# Nanobody variants against an Enterobacterales toxin

A helical phenylalanine, flanked by acidic residues, marked the binding site on the target, the toxin of a phage/plasmid maintenance toxin/antidote system from Enterobacterales.

Target sequence: MIFLTANDIAEFNAEIIPNGRPDNSKIEAVASRVLNAHHYDNVDDVYQLAAIYLIAISRGHIFLDGNKRTAFQSMALFLGINGVDLCASNQLEELTVEAAQGKIGVEQITEQLRELTE

Starting nanobody: QVQLQESGGGLVQPGGSLRLSCAASGFTFSDYAMSWVRQAPGEGREWVSSIIFSGGLTNYADSVKGRFTIARDNVKNTLYLLMDSLKSDDTAVYYCARALSSWYWFVFAYWGQGTQVTVSS

The two are predicted to dock like this:
Amino acid sequence: MIFLTANDIAEFNAEIIPNGRPDNSKIEAVASRVLNAHHYDNVDDVYQLAAIYLIAISRGHIFLDGNKRTAFQSMALFLGINGVDLCASNQLEELTVEAAQGKIGVEQITEQLRELTE
Amino acid sequence: QVQLQESGGGLVQPGGSLRLSCAASGFTFSDYAMSWVRQAPGEGREWVSSIIFSGGLTNYADSVKGRFTIARDNVKNTLYLLMDSLKSDDTAVYYCARALSSWYWFVFAYWGQGTQVTVSS
């Protein structure tokens, strides 16, 4: 299982929002949260770990702007580097917005991600 | 129609180098993130590298980091993969892939036919 670094997440936001001022301690906390879910809580499901990235970044107010887009890029890259390709679908934006708004949780996101893969 | 045509594959010895190209047409190339994905015989697809539309951010799989370089030329509408220090494990068909949209960098909607890279002594 290959995980994103805090720097990976910060660089995505920097490309979306030039000259942003990210909170490095919050970014480190997100990277650690996903690692700890896997290592200490025995979360081995790549889709569940991807859902944690999406939730933690989109809801965490880590960046002044671009949290939803940064969260999606992070989740999608995490899936891709672990051998999972999301299918092209109009549902991907809605998934991201609903996750960011708290309308769906880890279990619902996990199941939707499974349905959106090839 | 989105078209992606890979070229530059071939047979090389271990330690050798290759430069893959992907000619893109039918869309505004500079609006999209692009990726290389490979598939070895009997294996699933393996993501290799991605580059965002501007070229300012690149990402690599750990298995190729430090050996491969992704680049793009937005004037010539061409994606490149410079492969150095090739190993037998790099033997695969290499596909050029385009992102779904400018918003989704790592969701791949369109694929080329692929170019074969064979690393053999």

All structures and binding effects were computed with a model, and none was measured. Numbering ran sequentially along each chain, without an antibody scheme.

In the starting design, that phenylalanine, target F12, met binder L57 from the CDR2 loop and binder W105 and F106 from CDR3. Each mutant of the nanobody was made from and compared with the working design, the best sequence up to that point.

(1) Y104W/F106N changed two CDR3 aromatics. Y104 had packed against target F72, L92 and E93 and hydrogen-bonded to the E93 backbone, while F106 had lain among target F12, Q73, A76 and L77. The mutant was predicted to bind far worse and could not be placed reliably. Losing the hydroxyl or putting an amide on a largely nonpolar surface could each have been responsible.

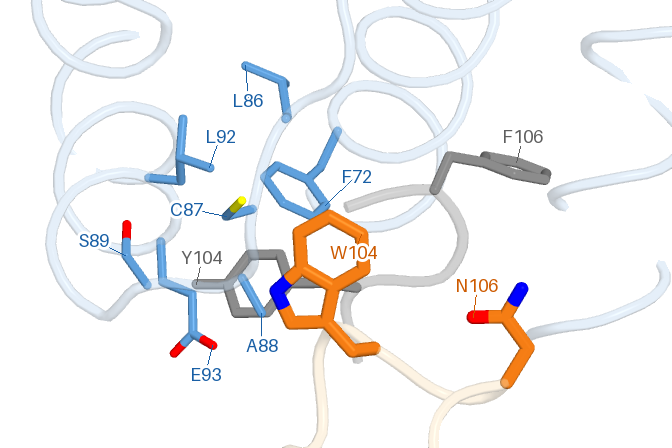
Y104W/F106N is shown near target F72, L92 and E93, with old side chains gray, new ones orange and target residues blue. Dashes in these pictures mark polar contacts in a single prediction; some don't hold up in repeat predictions, and the text doesn't count them.

(2) A109V enlarged a CDR3 alanine that had only grazed target A88. By the model, binding became much less likely. No dependable pose emerged, and so marginal a contact did not explain the result. The branched valine may have disturbed the base of the loop.

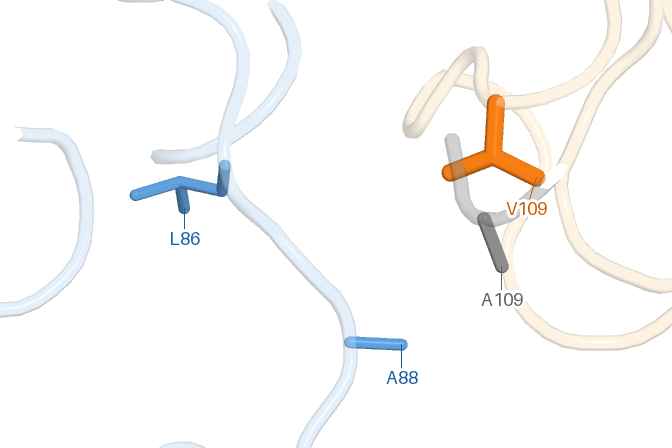
A109V is shown beside target L86 and A88.

(3) W103Y/F106W made one aromatic smaller and another larger. W103 had rested on target R69 and F72, its backbone hydrogen-bonded to Q73, and F106 had covered target F12, Q73, A76 and L77. Predicted binding was far worse, with the pose left uncertain. Aromatic character alone was apparently insufficient at one or both positions.

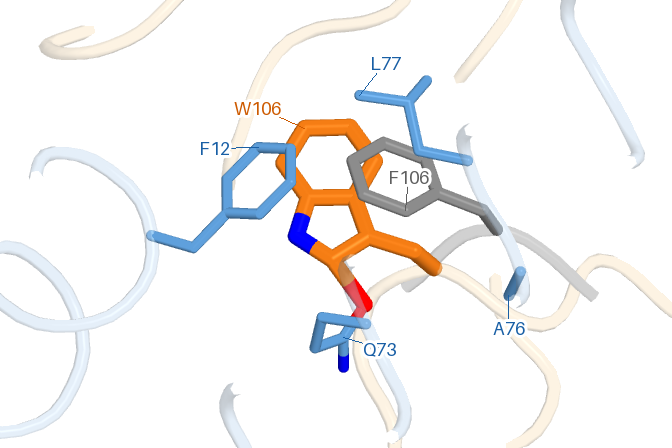
F106W is shown among target F12, Q73, A76 and L77.

(4) V107L added one carbon to a CDR3 side chain seated against target F72, L86 and L92. The model rated this mutant much less likely to bind and found no convincing placement. Because leucine is also hydrophobic, its extra length or different branching probably fitted this patch poorly.

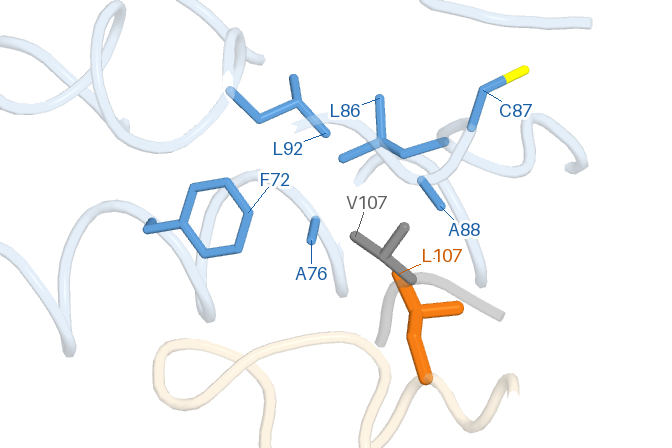
V107L appears with target F72, L86, A88 and L92.

(5) N59I/V107K altered both loops. N59 had lightly brushed target D8, F12 and L77, whereas V107 had nestled against target F72, L86 and L92. The pair was predicted to bind far worse. No reliable complex formed, plausibly because lysine brought a charge to a nonpolar patch, although N59I was not tested separately.

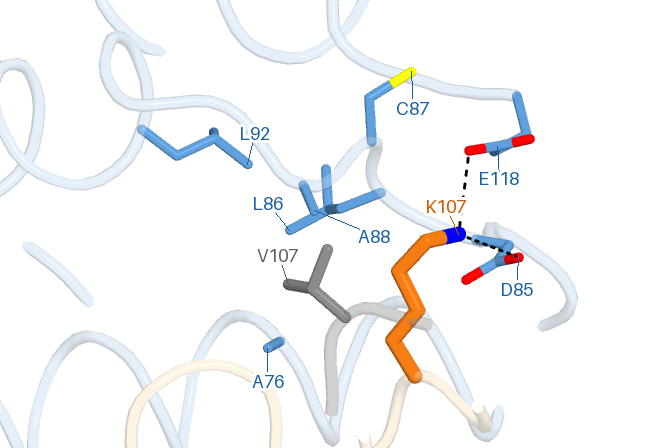
V107K is drawn with target D85, L86, L92 and E118.

(6) F106I/V107L replaced the ring lying on target F12, Q73, A76 and L77 and the valine touching target F72, L86 and L92. Binding was much less likely, by the model, and the new contacts could not be assigned. V107L alone had a similar effect, so the cost of isoleucine at 106 remained unknown.

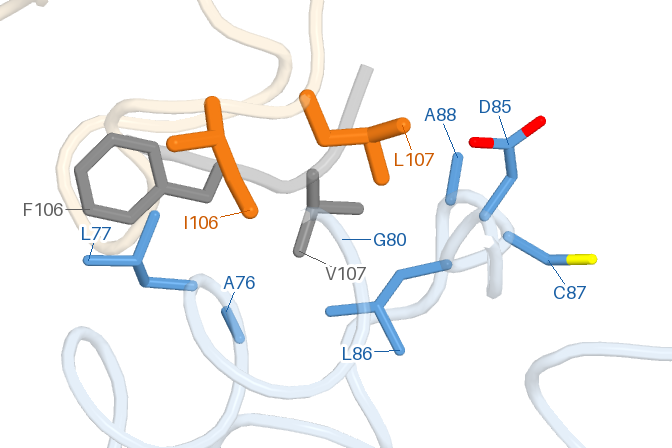
F106I/V107L is shown near target A76, L77 and L86.

(7) Y104F/W105K removed the hydroxyl from the tyrosine bonded to the target E93 backbone and replaced its neighbor. W105 had spanned target F12, E15, I16 and Q73, with a backbone hydrogen bond to Q73. The model predicted far worse binding and gave no trustworthy pose. Lysine probably could not reproduce the broad face of tryptophan, though the missing hydroxyl may also have mattered.

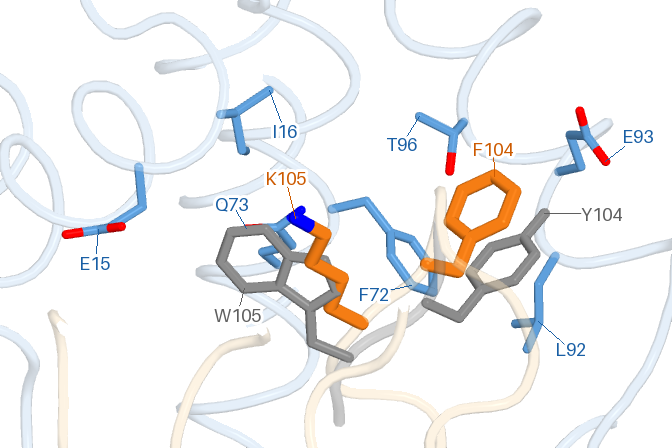
Y104F/W105K appears with target E15, I16, F72, Q73 and E93.

(8) F106L/V107F in effect moved a phenyl ring one position along CDR3. F106 had faced target F12, Q73, A76 and L77, and V107 target F72, L86 and L92. This mutant was much less likely to bind, by the model, and its placement was uncertain. Both positions stayed hydrophobic, which suggested that shape mattered as well.

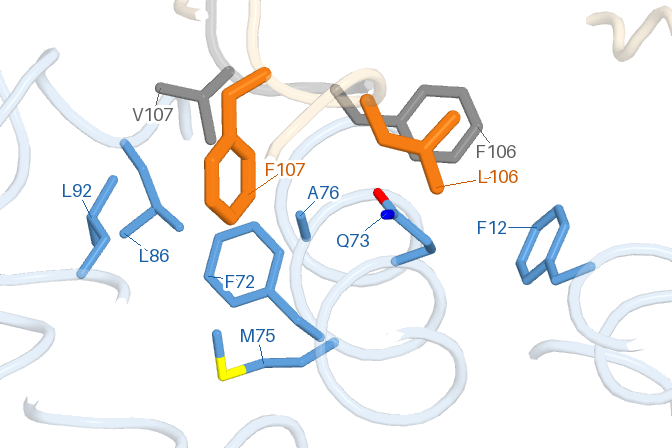
F106L/V107F is laid onto the earlier design's pose beside target F12, F72, A76 and L86.

(9) L57R/W105Q put polar side chains in place of L57, which had touched target E11, F12 and E15, and W105, which had covered target F12, E15, I16 and Q73. Far worse binding was predicted, without a credible pose. Arginine might have suited the nearby acids, making the lost tryptophan the likelier cause, but neither mutation was isolated.

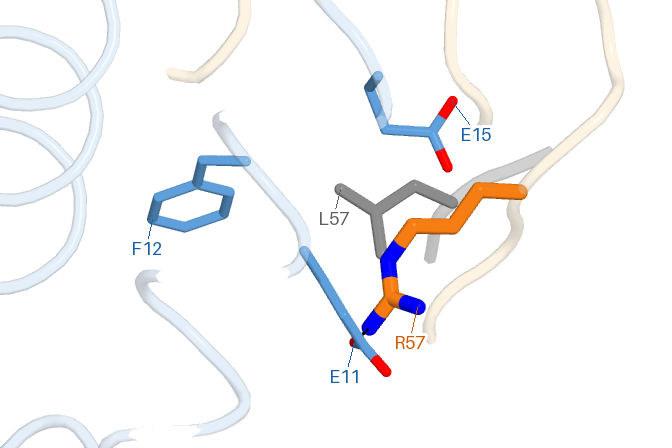
L57R is shown beside target E11, F12 and E15.

(10) L100W/F106N enlarged a CDR3 leucine resting on target A88 and removed the ring contacting target F12, Q73, A76 and L77. The model judged binding much less likely and did not settle on a complex. F106N was shared with mutant 1, consistent with a need for that ring, although tryptophan at 100 could have added crowding.

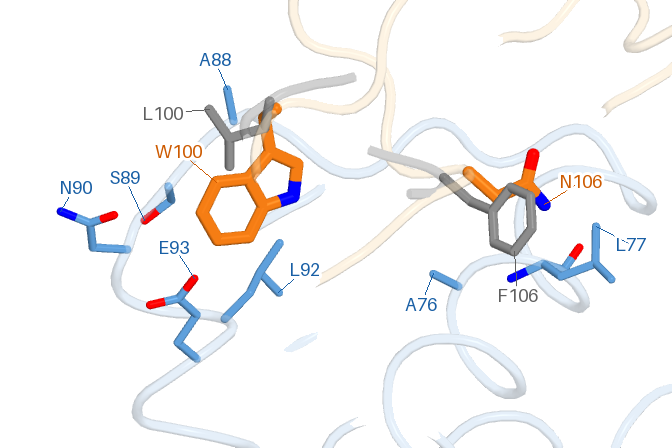
L100W/F106N is drawn with target A76, L77, A88 and L92.

(11) I52Y/W103Q changed a CDR2 isoleucine lying against target E15 and the tryptophan on target R69 and F72. The mutant was predicted to bind far worse, and its contacts were unresolved. Glutamine may have offered too little surface to the arginine, or tyrosine may have been too bulky at 52.

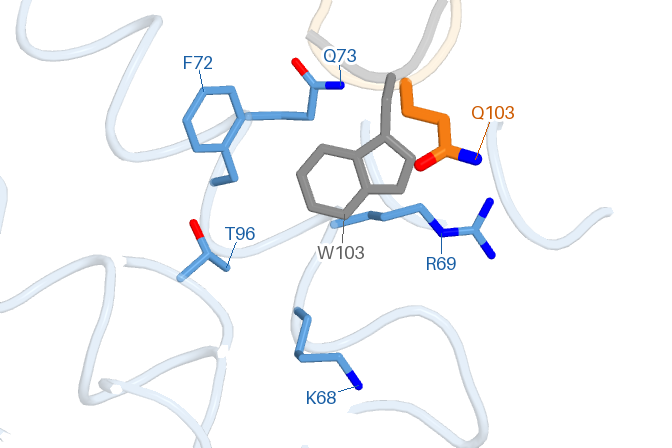
W103Q appears among target K68, R69, F72 and Q73.

(12) I52F, on its own, replaced the isoleucine next to target E15. By the model, it made the nanobody much less likely to bind. No reliable pose was obtained, but the result suggested little room for a ring at 52, in keeping with the preceding mutant.

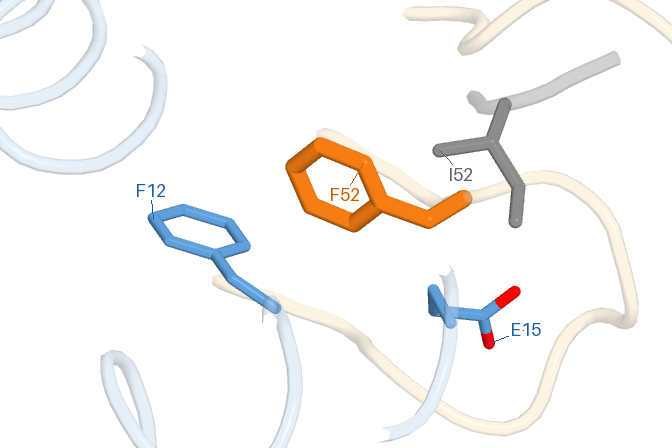
I52F is shown with target F12 and E15.

(13) F53P replaced a CDR2 phenylalanine that had made no consistent target contact. This mutant was predicted to bind better and became the working design. P53 packed against target E15, binder S54 gained backbone and side-chain hydrogen bonds to E15, and binder I52 reached target F12. Binder W47 lost contact with target L77, as did binder L57 with E15. Proline restricts the backbone and may have held the loop in a shape that presented S54 to the glutamate.

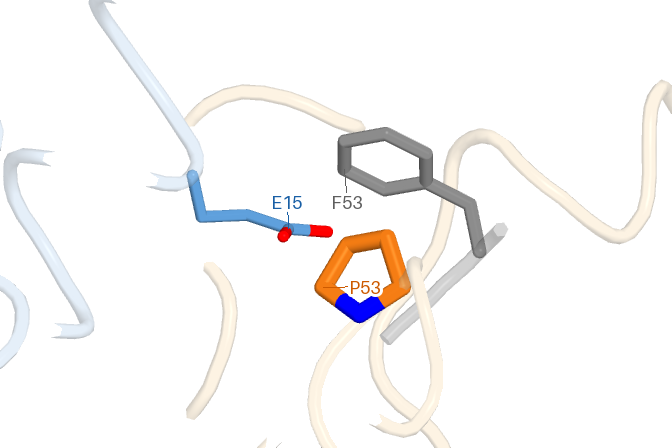
F53P is shown next to target E15.

(14) L57K/F108N changed a leucine that now lay on target D8 and F12, and a CDR3 phenylalanine with no persistent target contact. The model found binding more likely, and both mutations were carried forward. K57 packed along target D8, E11 and F12 and formed salt bridges with D8 and E11. N108 only skimmed target A88, and binder W47 regained target L77. Lysine plausibly suited this acidic edge, with its hydrocarbon stem against F12, but a contribution from F108N could not be excluded.

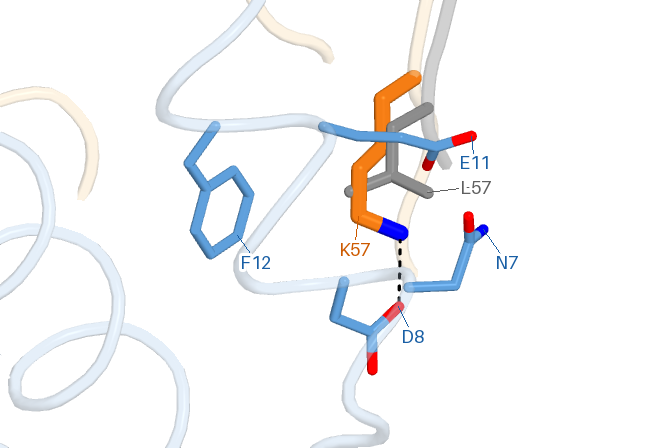
L57K appears with target N7, D8, E11 and F12.

(15) I52Q/F106Y added polar groups where I52 had touched target E15 and F106 had met target F12, Q73, A76 and L77. Predicted binding was far worse than for the working design. Q52 kept the E15 contact and hydrogen-bonded to the target E11 backbone, and Y106 retained the same neighbors, so the contacts did not explain the drop. Burying either polar group may have cost more than it returned.

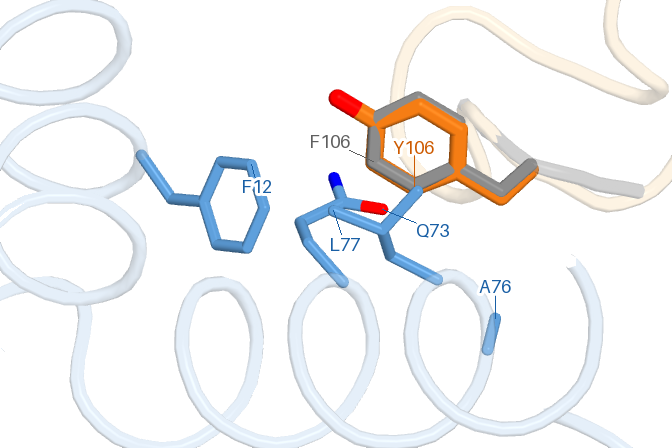
F106Y is drawn among target F12, Q73, A76 and L77.

(16) V107W put tryptophan where valine had fitted against target F72, L86, A88 and L92. The mutant was much less likely to bind, by the model, and lacked a well-defined pose. Like the mutants carrying leucine, lysine or phenylalanine here, it pointed to a space too tight for larger side chains.

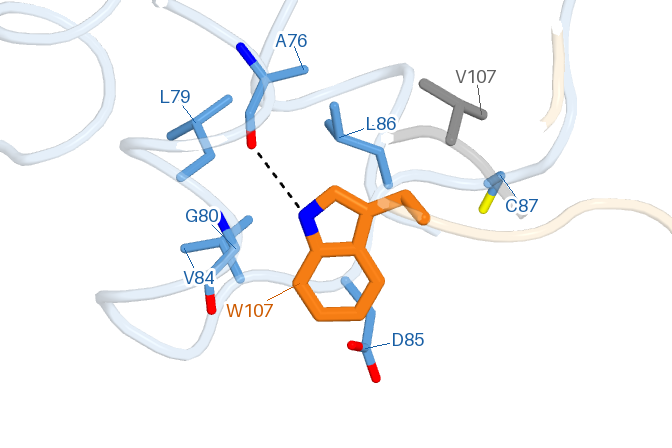
V107W is shown near target A76, L79, G80 and L86.

(17) I52V/K57H shortened the isoleucine on target E15 and replaced the lysine that had touched target F12 and formed salt bridges with D8 and E11. Better binding was predicted, and both mutations were kept. V52 contacted target F12 and E15. H57 packed against D8, E11 and F12, and both it and binder N59 hydrogen-bonded to D8. The salt bridges disappeared, and binder W47, W103 and Y104 lost contact with target G80, F72 and L92, respectively. The more compact pair may have let CDR2 sit more snugly, though neither mutation was tested alone.

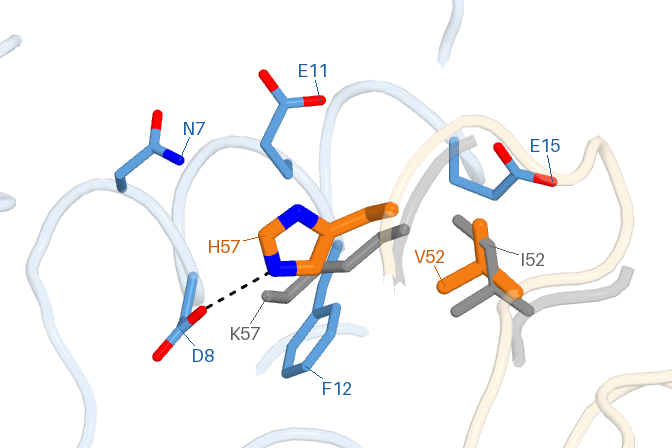
I52V/K57H appears with target D8, E11, F12 and E15.

Mutant 17 was the best design overall. It carried I52V/F53P/L57H/F108N relative to the start and was predicted to bind far better than that sequence, with a confidently modelled interface.

Final nanobody: QVQLQESGGGLVQPGGSLRLSCAASGFTFSDYAMSWVRQAPGEGREWVSSIVPSGGHTNYADSVKGRFTIARDNVKNTLYLLMDSLKSDDTAVYYCARALSSWYWFVNAYWGQGTQVTVSS

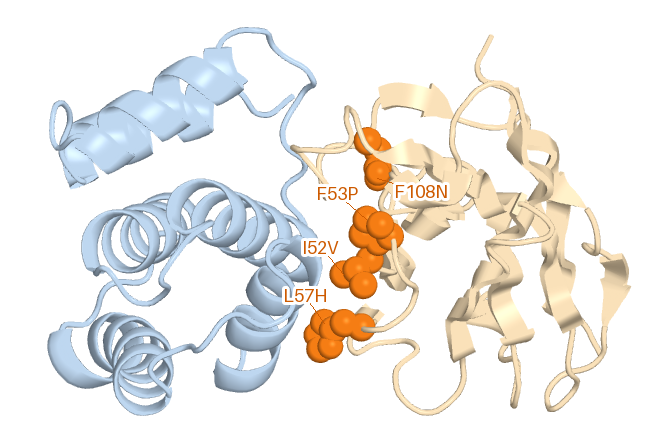
The whole final complex is shown with the target pale blue, the binder pale orange and side chains that differ from the start as orange spheres.

The predictions favored a closely fitted hydrophobic core in CDR3. Binder W103 lay on target K68 and R69, Y104 on F72 and E93, W105 across F12, E15 and I16, and F106 against F12, A76 and L77, while backbone hydrogen bonds engaged target Q73. Every mutant altering these aromatics was predicted to bind far worse, although each carried two mutations, leaving individual contributions uncertain. Binder position 107 called for a small, branched valine against target F72, L86, A88 and L92, and framework W47 covered target L77 and I81.

In CDR2, the predictions favored a compact aliphatic residue at 52, proline at 53, and polar partners for the target's acidic helix: S54 for E15, histidine or lysine at 57 for D8 and E11, and N59 for D8. They argued most directly against a ring at 52 and added bulk at 107 or 109, and more tentatively against polar replacements for the CDR3 aromatics.